# Mutations in a minibinder against a bacterial DUF4256 domain-containing protein

Target, a bacterial DUF4256 domain-containing protein: MEITGGEPDVVGHDKEKGEYIFYDRSAESPKGRRSVCYDREGLESRKKHKPENDAIDMATAMGIELLTEEQYRALQKLENFDMKTSSWVQTPSDIRELGGALFCDCRFGHVFVYHNGAESYYAARGFRGSLRV

Starting minibinder: GDDDDDDDDDDDDEEDEDEDDAKRVLKDIAEVAEWFIRILARVLKYFDKLAHSDNSADLLEILELARRVISIYRDTLDFNLRKLARLRRRRRRQ

Computed backbone of the complex, before any changes:
Amino acid sequence: MEITGGEPDVVGHDKEKGEYIFYDRSAESPKGRRSVCYDREGLESRKKHKPENDAIDMATAMGIELLTEEQYRALQKLENFDMKTSSWVQTPSDIRELGGALFCDCRFGHVFVYHNGAESYYAARGFRGSLRV
Amino acid sequence: GDDDDDDDDDDDDEEDEDEDDAKRVLKDIAEVAEWFIRILARVLKYFDKLAHSDNSADLLEILELARRVISIYRDTLDFNLRKLARLRRRRRRQ
Repeated sequence: MEITGGEPDVVGHDKEKGEYIFYDRSAESPKGRRSVCYDREGLESRKKHKPENDAIDMATAMGIELLTEEQYRALQKLENFDMKTSSWVQTPSDIRELGGALFCDCRFGHVFVYHNGAESYYAARGFRGSLRV
Repeated sequence: GDDDDDDDDDDDDEEDEDEDDAKRVLKDIAEVAEWFIRILARVLKYFDKLAHSDNSADLLEILELARRVISIYRDTLDFNLRKLARLRRRRRRQ
């Protein structure tokens, strides 16, 4: 069952650093990685009904990093995913300092990059990351 | 899809946050275990693909990859267990 639900796979080998790169190729983010806002600062800025977790803290807990937009687009060339869910991606510091964060999905066969407040979260909003070994 | 901006939850009282934080760390630990198991399963699939090639150098490389994955898992689990211990100490100090 290698094509569904939380399937890490080697996509690259950084020979210069001697590292292998795994990332999650699941079709949609698993339920346990959704309903999260972007980071702890966003989570703590909410006065009510904070989400249970944030994407950055979860990624750190799992030993992974969120994908950059460039990595996200490259992953989408391998196969289609996030056709129902969406994924937070690493947000440039100038956008984050203004309170925002970026997320991506795939609709109509195209990758879209969107924005929202870093404190926002939705049932379909999760994250994807990479692990360097 | 229906990716509405639904960030308007009611404010929570502060006293519930420590219990929620500990539950969160426990969920993170479960996610780490599940993620790590799937990574090792993928490494084993690479091992199986190489088994009929009889290339001992490639097999040793995959074994080293597995050792590195286990080492990262240990460090990641330790990070989360220390975080849980901190939260439990903070709760006891009231």

All structures and binding effects described here were computed, and none was measured.

## p.Asp9Met and p.Arg68Glu

Binder Asp9, in the N-terminal loop, had no steady contact, while Arg68 in helix 2 hydrogen-bonded to the backbone of target Gly18 and touched target Val133. The variant scored far below the starting design, which remained the running best. It could not be placed reliably on the target. Glutamate cannot donate arginine's hydrogen bond, which may have contributed.

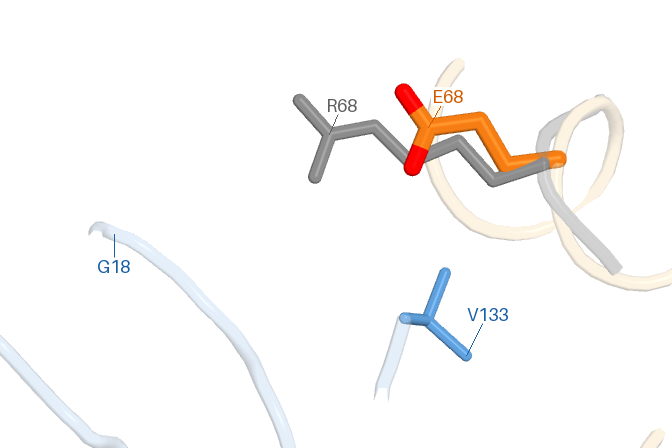
The p.Arg68Glu site with target Gly18 and Val133, showing the old side chain in gray, the new one in orange and target residues in blue. In every panel, a dashed line is a polar contact in that particular model; only those that persist from model to model count as bonds in the text.

## p.Asp20Ser and p.Lys49Arg

Neither Asp20 nor Lys49, both in binder helix 1, engaged the target consistently. The variant was superior by the score and became the running best. Ser20 stayed free, but Arg49 reached target Ile3, perhaps through its longer side chain. Binder Glu31 gained contact with target Met62, and binder Arg68 a hydrogen bond to the backbone of target Val133. Binder Glu17 lost a salt bridge to target Lys50, and binder Arg24 a hydrogen bond to the backbone of target Glu52. Neither mutation could be credited alone.

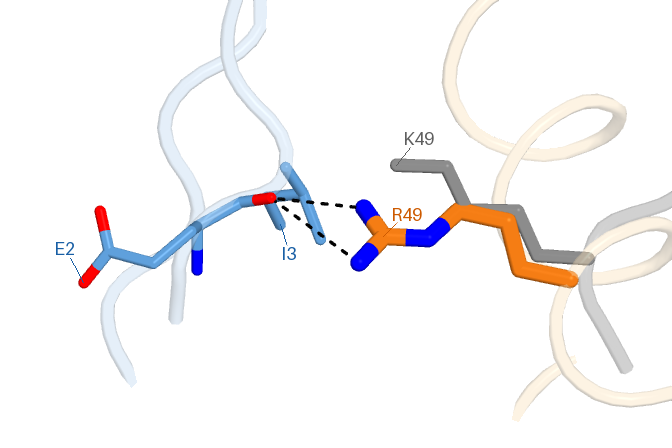
The p.Lys49Arg site with target Glu2 and Ile3.

## p.Asp6Glu and p.Arg42Lys

Binder Asp6, in the loop, grazed target Lys48, and Arg42 in helix 1 formed a salt bridge with target Asp9. The variant was predicted to bind more weakly than the running best and was dropped. Glu6 made no lasting contact, and Lys42 touched target Asp9 without bridging to it. Arginine's broad guanidinium group probably reached the carboxylate more easily.

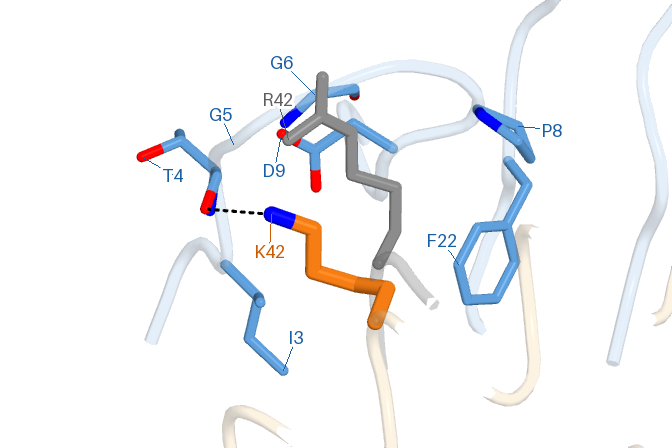
The p.Arg42Lys site with target residues including Pro8, Asp9 and Phe22.

## p.Phe36Leu and p.Glu61Asp

Binder Phe36 in helix 1 rested against target Leu131, and Glu61 in helix 2 hydrogen-bonded to target Tyr20. Together the mutations were expected to reduce affinity greatly and were not kept. No dependable binding arrangement emerged. Both side chains became smaller, so either could have fallen short of its partner.

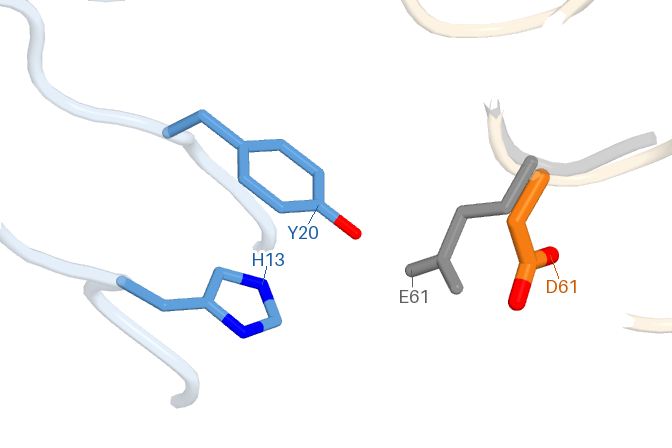
The p.Glu61Asp site with target His13 and Tyr20.

## p.Asp5Leu and p.Phe36Ile

Binder Asp5 lay in the loop without a regular partner, whereas Phe36 contacted target Leu131. This variant was far inferior by the score, leaving the running best unchanged. Its position on the target was uncertain. As with leucine, an aliphatic residue at 36 may have been a poor substitute for a flat ring.

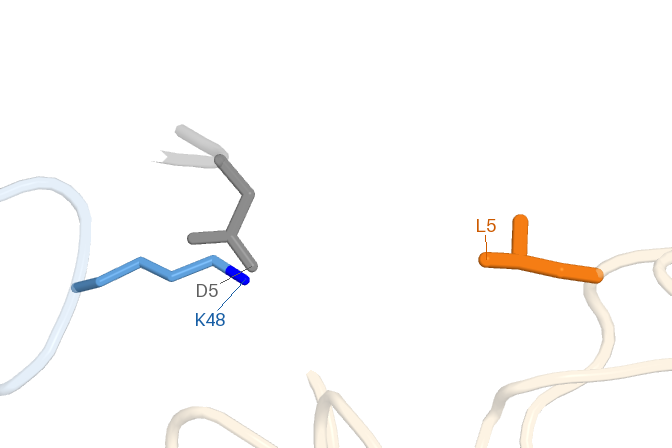
The p.Asp5Leu site with target Lys48, the variant laid onto the earlier design's pose.

## p.Lys27Ser and p.Phe36Leu

In binder helix 1, Lys27 formed a salt bridge with target Glu52, and Phe36 lay against target Leu131. The pair was predicted to destabilize the complex strongly and was discarded. The model settled on no clear binding mode. Serine removed the positive charge, but the recurring result pointed to the missing ring at 36, although that change was never tested alone.

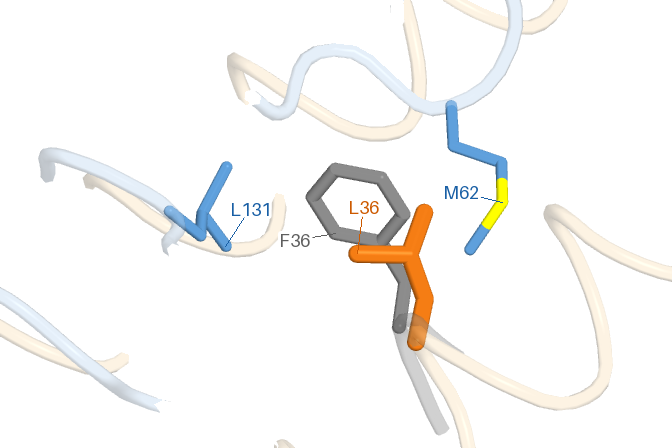
The p.Phe36Leu site with target Met62 and Leu131.

## p.Arg24Gln and p.Leu65Val

Binder Arg24 in helix 1 touched target Asn53, and Leu65 in helix 2 sat against target Tyr20, Phe22 and Val133. The variant scored far below the running best and was set aside. The binder shifted, Gln24 met target Glu52, and Val65 no longer reached target Phe22. Binder Ile72 gained target Leu131, but binder Lys27 and Asp28 lost their polar bonds to target Glu52 and Asn53. Valine was probably too short for this hydrophobic patch.

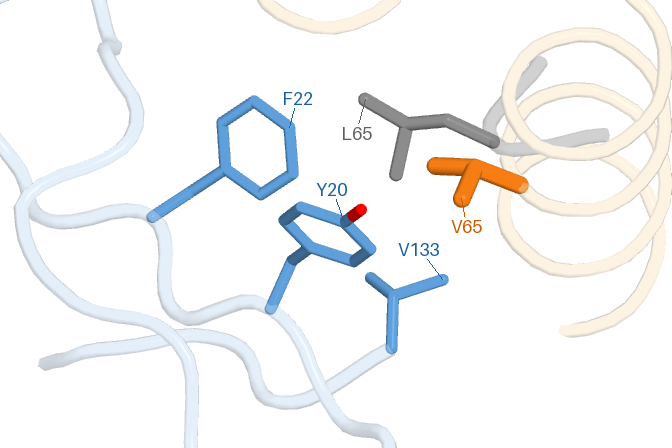
The p.Leu65Val site with target Tyr20, Phe22 and Val133.

## p.Tyr46Trp and p.Leu65Phe

Binder Tyr46 in helix 1 contacted target Val11, and Leu65 covered target Tyr20, Phe22 and Val133. Predicted binding was much weaker, so the running best stood. The variant had no trustworthy placement. Both mutations added bulk, but the result with valine suggested that position 65 was sensitive to shape and that phenylalanine might have crowded it.

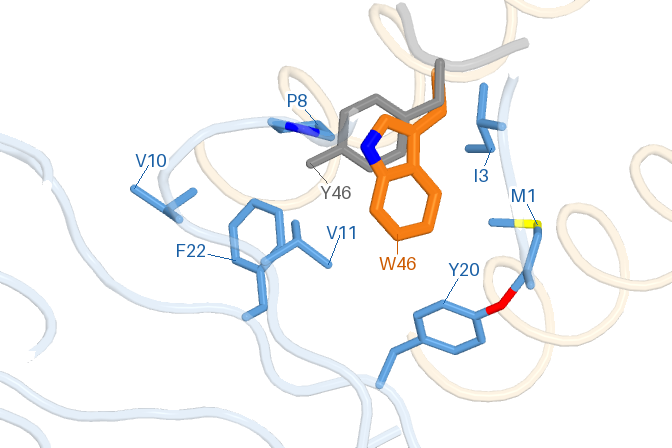
The p.Tyr46Trp site with target residues including Val10, Val11, Tyr20 and Phe22.

## p.Gly1Ser and p.Asn80Trp

Binder Gly1, at the N-terminus, had no steady partner, while Asn80 in helix 2 lay against target Ala61 and hydrogen-bonded to its backbone. The mutations were expected to reduce affinity sharply and were not retained. The complex could not be modelled with confidence. A bulky indole probably could not reproduce the close approach of the small amide.

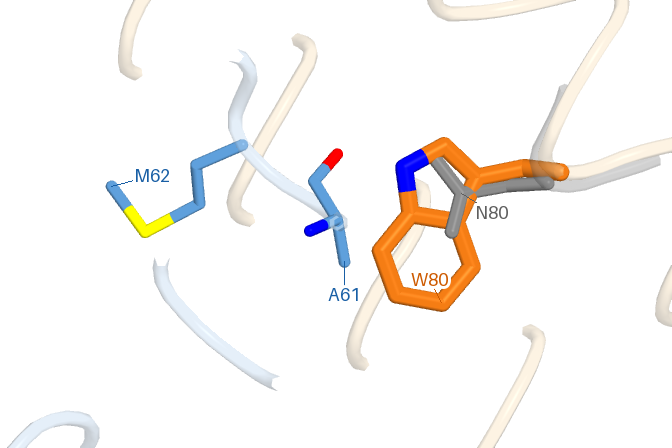
The p.Asn80Trp site with target Ala61 and Met62, the variant laid onto the earlier design's pose.

## p.Phe36Tyr and p.Tyr46Trp

In helix 1, binder Phe36 touched target Leu131 and binder Tyr46 touched target Val11. The variant was predicted to bind much more tightly and became the running best, carrying both mutations forward with Ser20 and Arg49.

Tyr36 kept the Leu131 contact and added a hydrogen bond to the backbone of target Met62, while Trp46 lay against target Asp9 and Tyr20. As the binder shifted, its Glu31 pressed against target Arg33, its Glu34 formed a salt bridge with that arginine, and its Trp35 reached target Leu131. The Glu31 contact with target Met62 and the Arg68 bond to target Val133 disappeared. The added hydroxyl and broader ring plausibly both helped, though their shares were not separable. The tolerance of Trp46 here further implicated Phe65 in the earlier pairing.

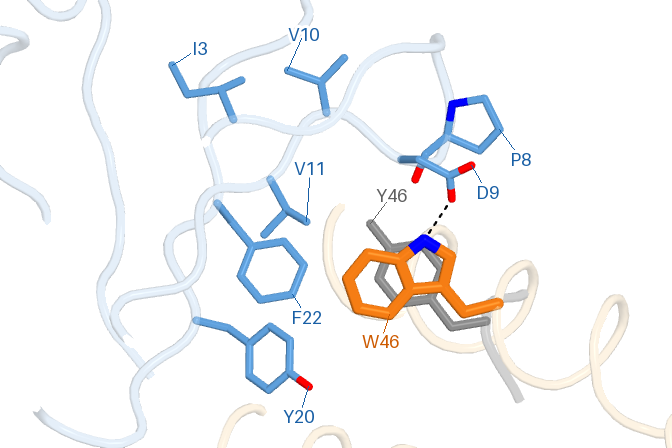
The p.Tyr46Trp site with target residues including Asp9, Val11 and Tyr20.

## p.Arg68Lys and p.Thr76Asn

In binder helix 2, Arg68 contacted target Val133 and Thr76 contacted target Met62. The variant was far inferior to the new running best by the score and was dropped. Both replacements kept those partners, but the binder moved, and its Arg24 and Asp28 lost hold of target Asn53. The local contacts did not explain so large a decline.

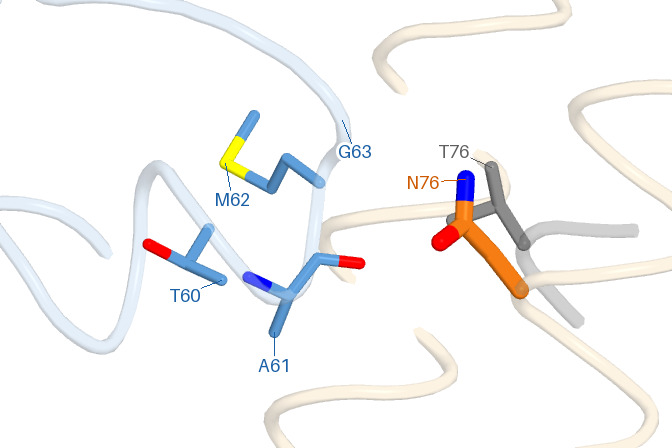
The p.Thr76Asn site with target Thr60, Ala61, Met62 and Gly63.

## p.Glu31Gln and p.Glu34Ile

Both binder glutamates, in helix 1, formed salt bridges with target Arg33, and Glu31 also touched target Gly32 and Met58. The mutations were predicted to destabilize the complex greatly and were not adopted. Gln31 only brushed target Gly32 and Arg33, and Ile34 had no regular partner. The binder shifted toward target Pro8, and its Trp35 left target Leu131. Removing both negative charges probably released the anchor at target Arg33.

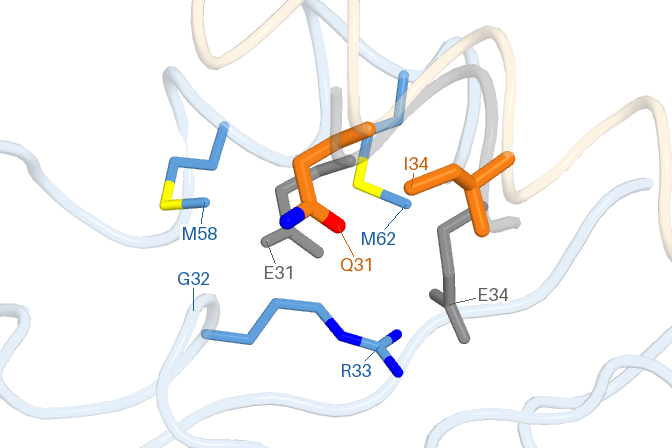
The p.Glu31Gln and p.Glu34Ile sites with target Gly32, Arg33, Met58 and Met62.

## p.Glu31Gln and p.Tyr73Met

Binder Glu31 paired with target Arg33, whereas Tyr73 in helix 2 had no consistent target contact. The variant scored below the running best, which was retained. Gln31 hydrogen-bonded to the backbone of target Gly32 and touched target Met62, while Met73 stayed uninvolved. In the shifted complex, binder Glu34 lost its salt bridge and Trp35 lost target Leu131. The neutral amide seemed an incomplete replacement for the charge.

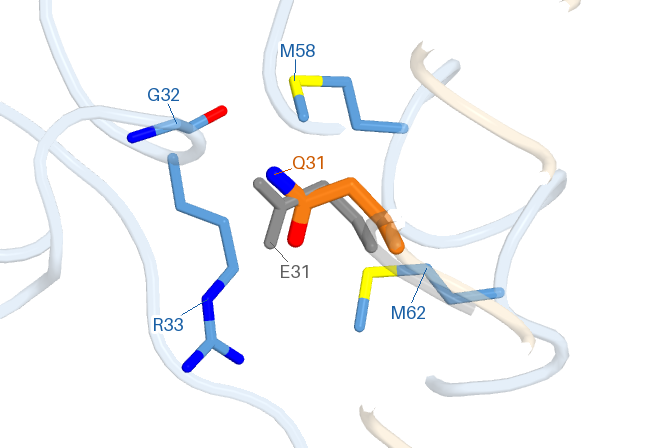
The p.Glu31Gln site with target Gly32, Arg33, Met58 and Met62.

## p.Glu31Gln and p.Trp35Phe

Binder Glu31 bridged to target Arg33, and Trp35, a helical turn away, contacted target Asp24, Met62, Ile64 and Leu131. The combination was expected to reduce affinity and was not carried forward. Gln31 hydrogen-bonded to target Arg33, and Phe35 kept the hydrophobic partners but not Asp24. The binder moved, its Trp46 reaching target Phe22 and its Glu34 salt bridge breaking. Since p.Glu31Gln with p.Tyr73Met had also declined, the smaller ring was not clearly responsible.

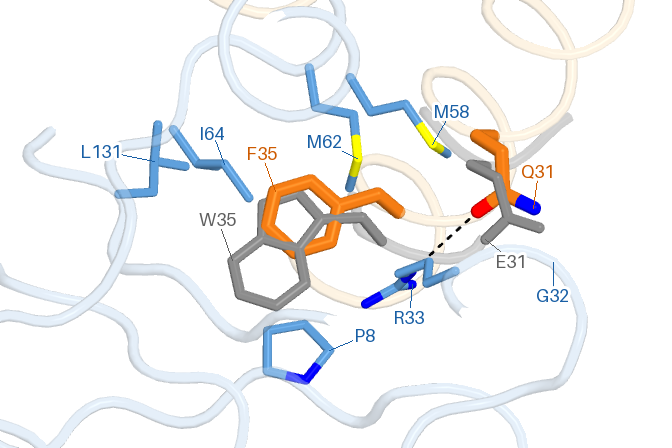
The p.Trp35Phe and p.Glu31Gln sites with target residues including Arg33, Met62, Ile64 and Leu131.

## p.Tyr36Phe and p.Glu61Met

Binder Tyr36 hydrogen-bonded to the backbone of target Met62 and touched target Leu131, while Glu61 hydrogen-bonded to target Tyr20. The variant was predicted to bind far more weakly and was discarded. Phe36 still touched target Leu131 and Met61 lay against target Tyr20, but both hydrogen bonds were gone. The binder shifted, and its Arg68 regained the bond to target Val133 while its Glu34 and Arg42 lost polar links. The two hydrogen bonds may have held the helices in register.

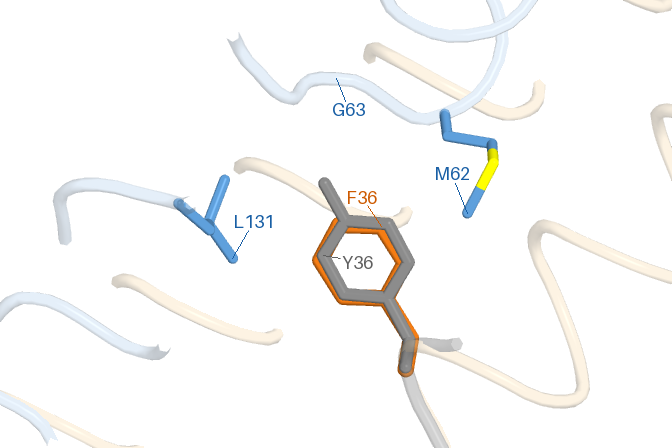
The p.Tyr36Phe site with target Met62, Gly63 and Leu131.

## p.Ile39Asp and p.Arg68Ile

Binder Ile39 in helix 1 nestled against target Phe22 and Leu131, and Arg68 touched target Val133. The variant scored far below the running best and was not kept. No reliable complex was obtained. Burying a carboxylate against hydrophobic side chains was probably costly, although replacing Arg68 could also have contributed.

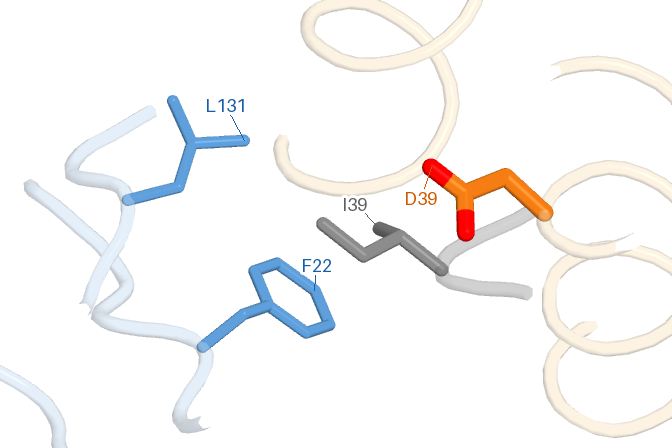
The p.Ile39Asp site with target Phe22 and Leu131, the variant laid onto the earlier design's pose.

## p.Glu34Val and p.Ile39Glu

Binder Glu34 formed a salt bridge with target Arg33, and Ile39 contacted target Phe22 and Leu131. A large loss of affinity was expected, and the running best was unchanged. The binding mode was left unresolved. Valine could not pair with arginine, and glutamate, like aspartate, probably suited the nonpolar surroundings of position 39 poorly.

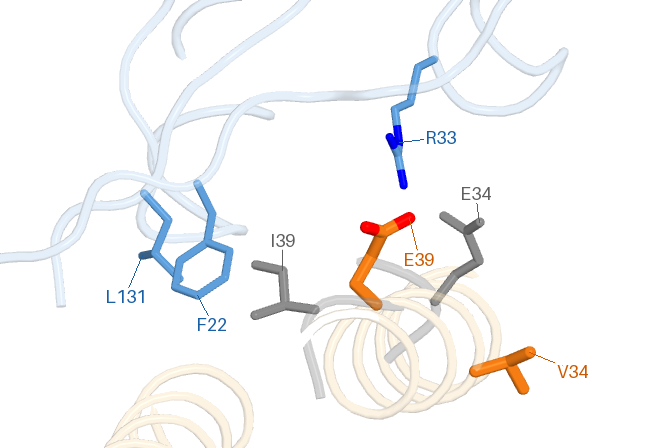
The p.Ile39Glu and p.Glu34Val sites with target Phe22, Arg33 and Leu131, the variant laid onto the earlier design's pose.

## p.Glu31Asp and p.Arg49Ser

Binder Glu31 contacted target Gly32, Arg33 and Met58, while Arg49 by now only skimmed target Pro8. The variant was far inferior by the score and was set aside. Asp31 instead hydrogen-bonded to target Thr4, and Ser49 had no steady partner. The displaced binder lost its Asp28 hydrogen bond to target Asn53 and its Glu34 salt bridge. Position 31 apparently needed glutamate's length as well as its charge, though Ser49 may have contributed.

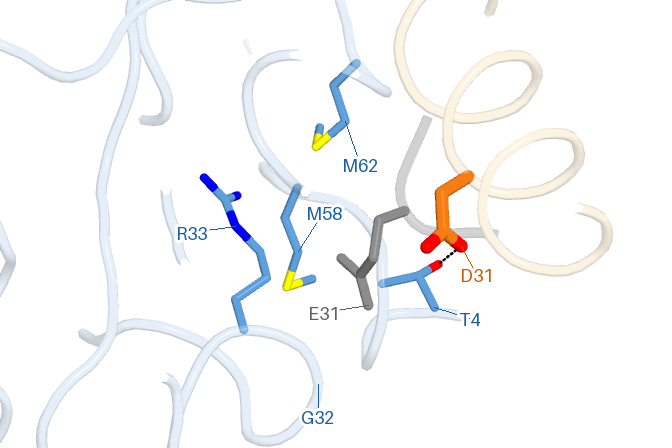
The p.Glu31Asp site with target residues including Thr4, Arg33 and Met58.

## p.Trp46Gln and p.Thr76Ile

Binder Trp46 lay against target Asp9 and Tyr20, and Thr76 against target Met62. The variant scored below the running best and was not adopted. Gln46 made no lasting contact, whereas Ile76 touched target Met62 and Gly63. The binder shifted, loosening its hold on target Arg33 and Leu131. The extra contact at 76 probably did not offset the loss of the aromatic surface at 46.

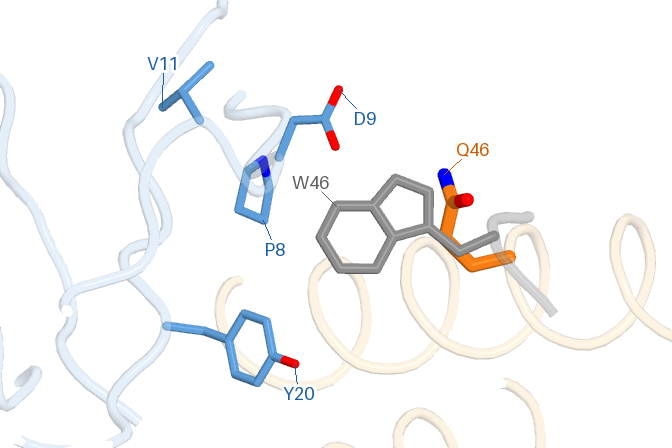
The p.Trp46Gln site with target Pro8, Asp9, Val11 and Tyr20.

## The best design

The best design carried p.Asp20Ser, p.Phe36Tyr, p.Tyr46Trp and p.Lys49Arg. It scored far above the starting design, and its interface was modelled with confidence.

Final sequence: GDDDDDDDDDDDDEEDEDESDAKRVLKDIAEVAEWYIRILARVLKWFDRLAHSDNSADLLEILELARRVISIYRDTLDFNLRKLARLRRRRRRQ

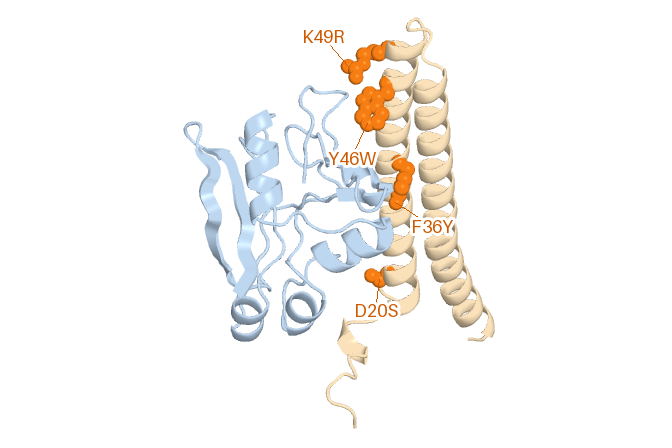
The whole final complex, with the target in pale blue, the binder in pale orange and side chains that differ from the start as orange spheres.

## What the predictions favored

Because mutations came in pairs, these preferences were inferred. The predictions favored a hydrophobic center: binder Trp35 and Ile39 against the surface formed by target Phe22, Met62, Ile64 and Leu131, and Leu65 against target Tyr20, Phe22 and Val133. Binder Val32, Val43, Val69 and Ile72 also contributed contacts but were not varied. Tyrosine at binder position 36 combined a ring with a hydrogen bond to the target backbone, and tryptophan at 46 covered target Asp9 and Tyr20.

Around this center, the predictions favored binder glutamates at 31 and 34 for target Arg33, and at 61 for target Tyr20. They also supported keeping binder Lys27 for target Glu52, Asn80 for the backbone of target Ala61, and arginines at 42 and 68. Changes to avoid were acids at 39, aliphatic residues at 36, valine or phenylalanine at 65, a large ring at 80, and shortened or neutralized glutamates at the polar anchors.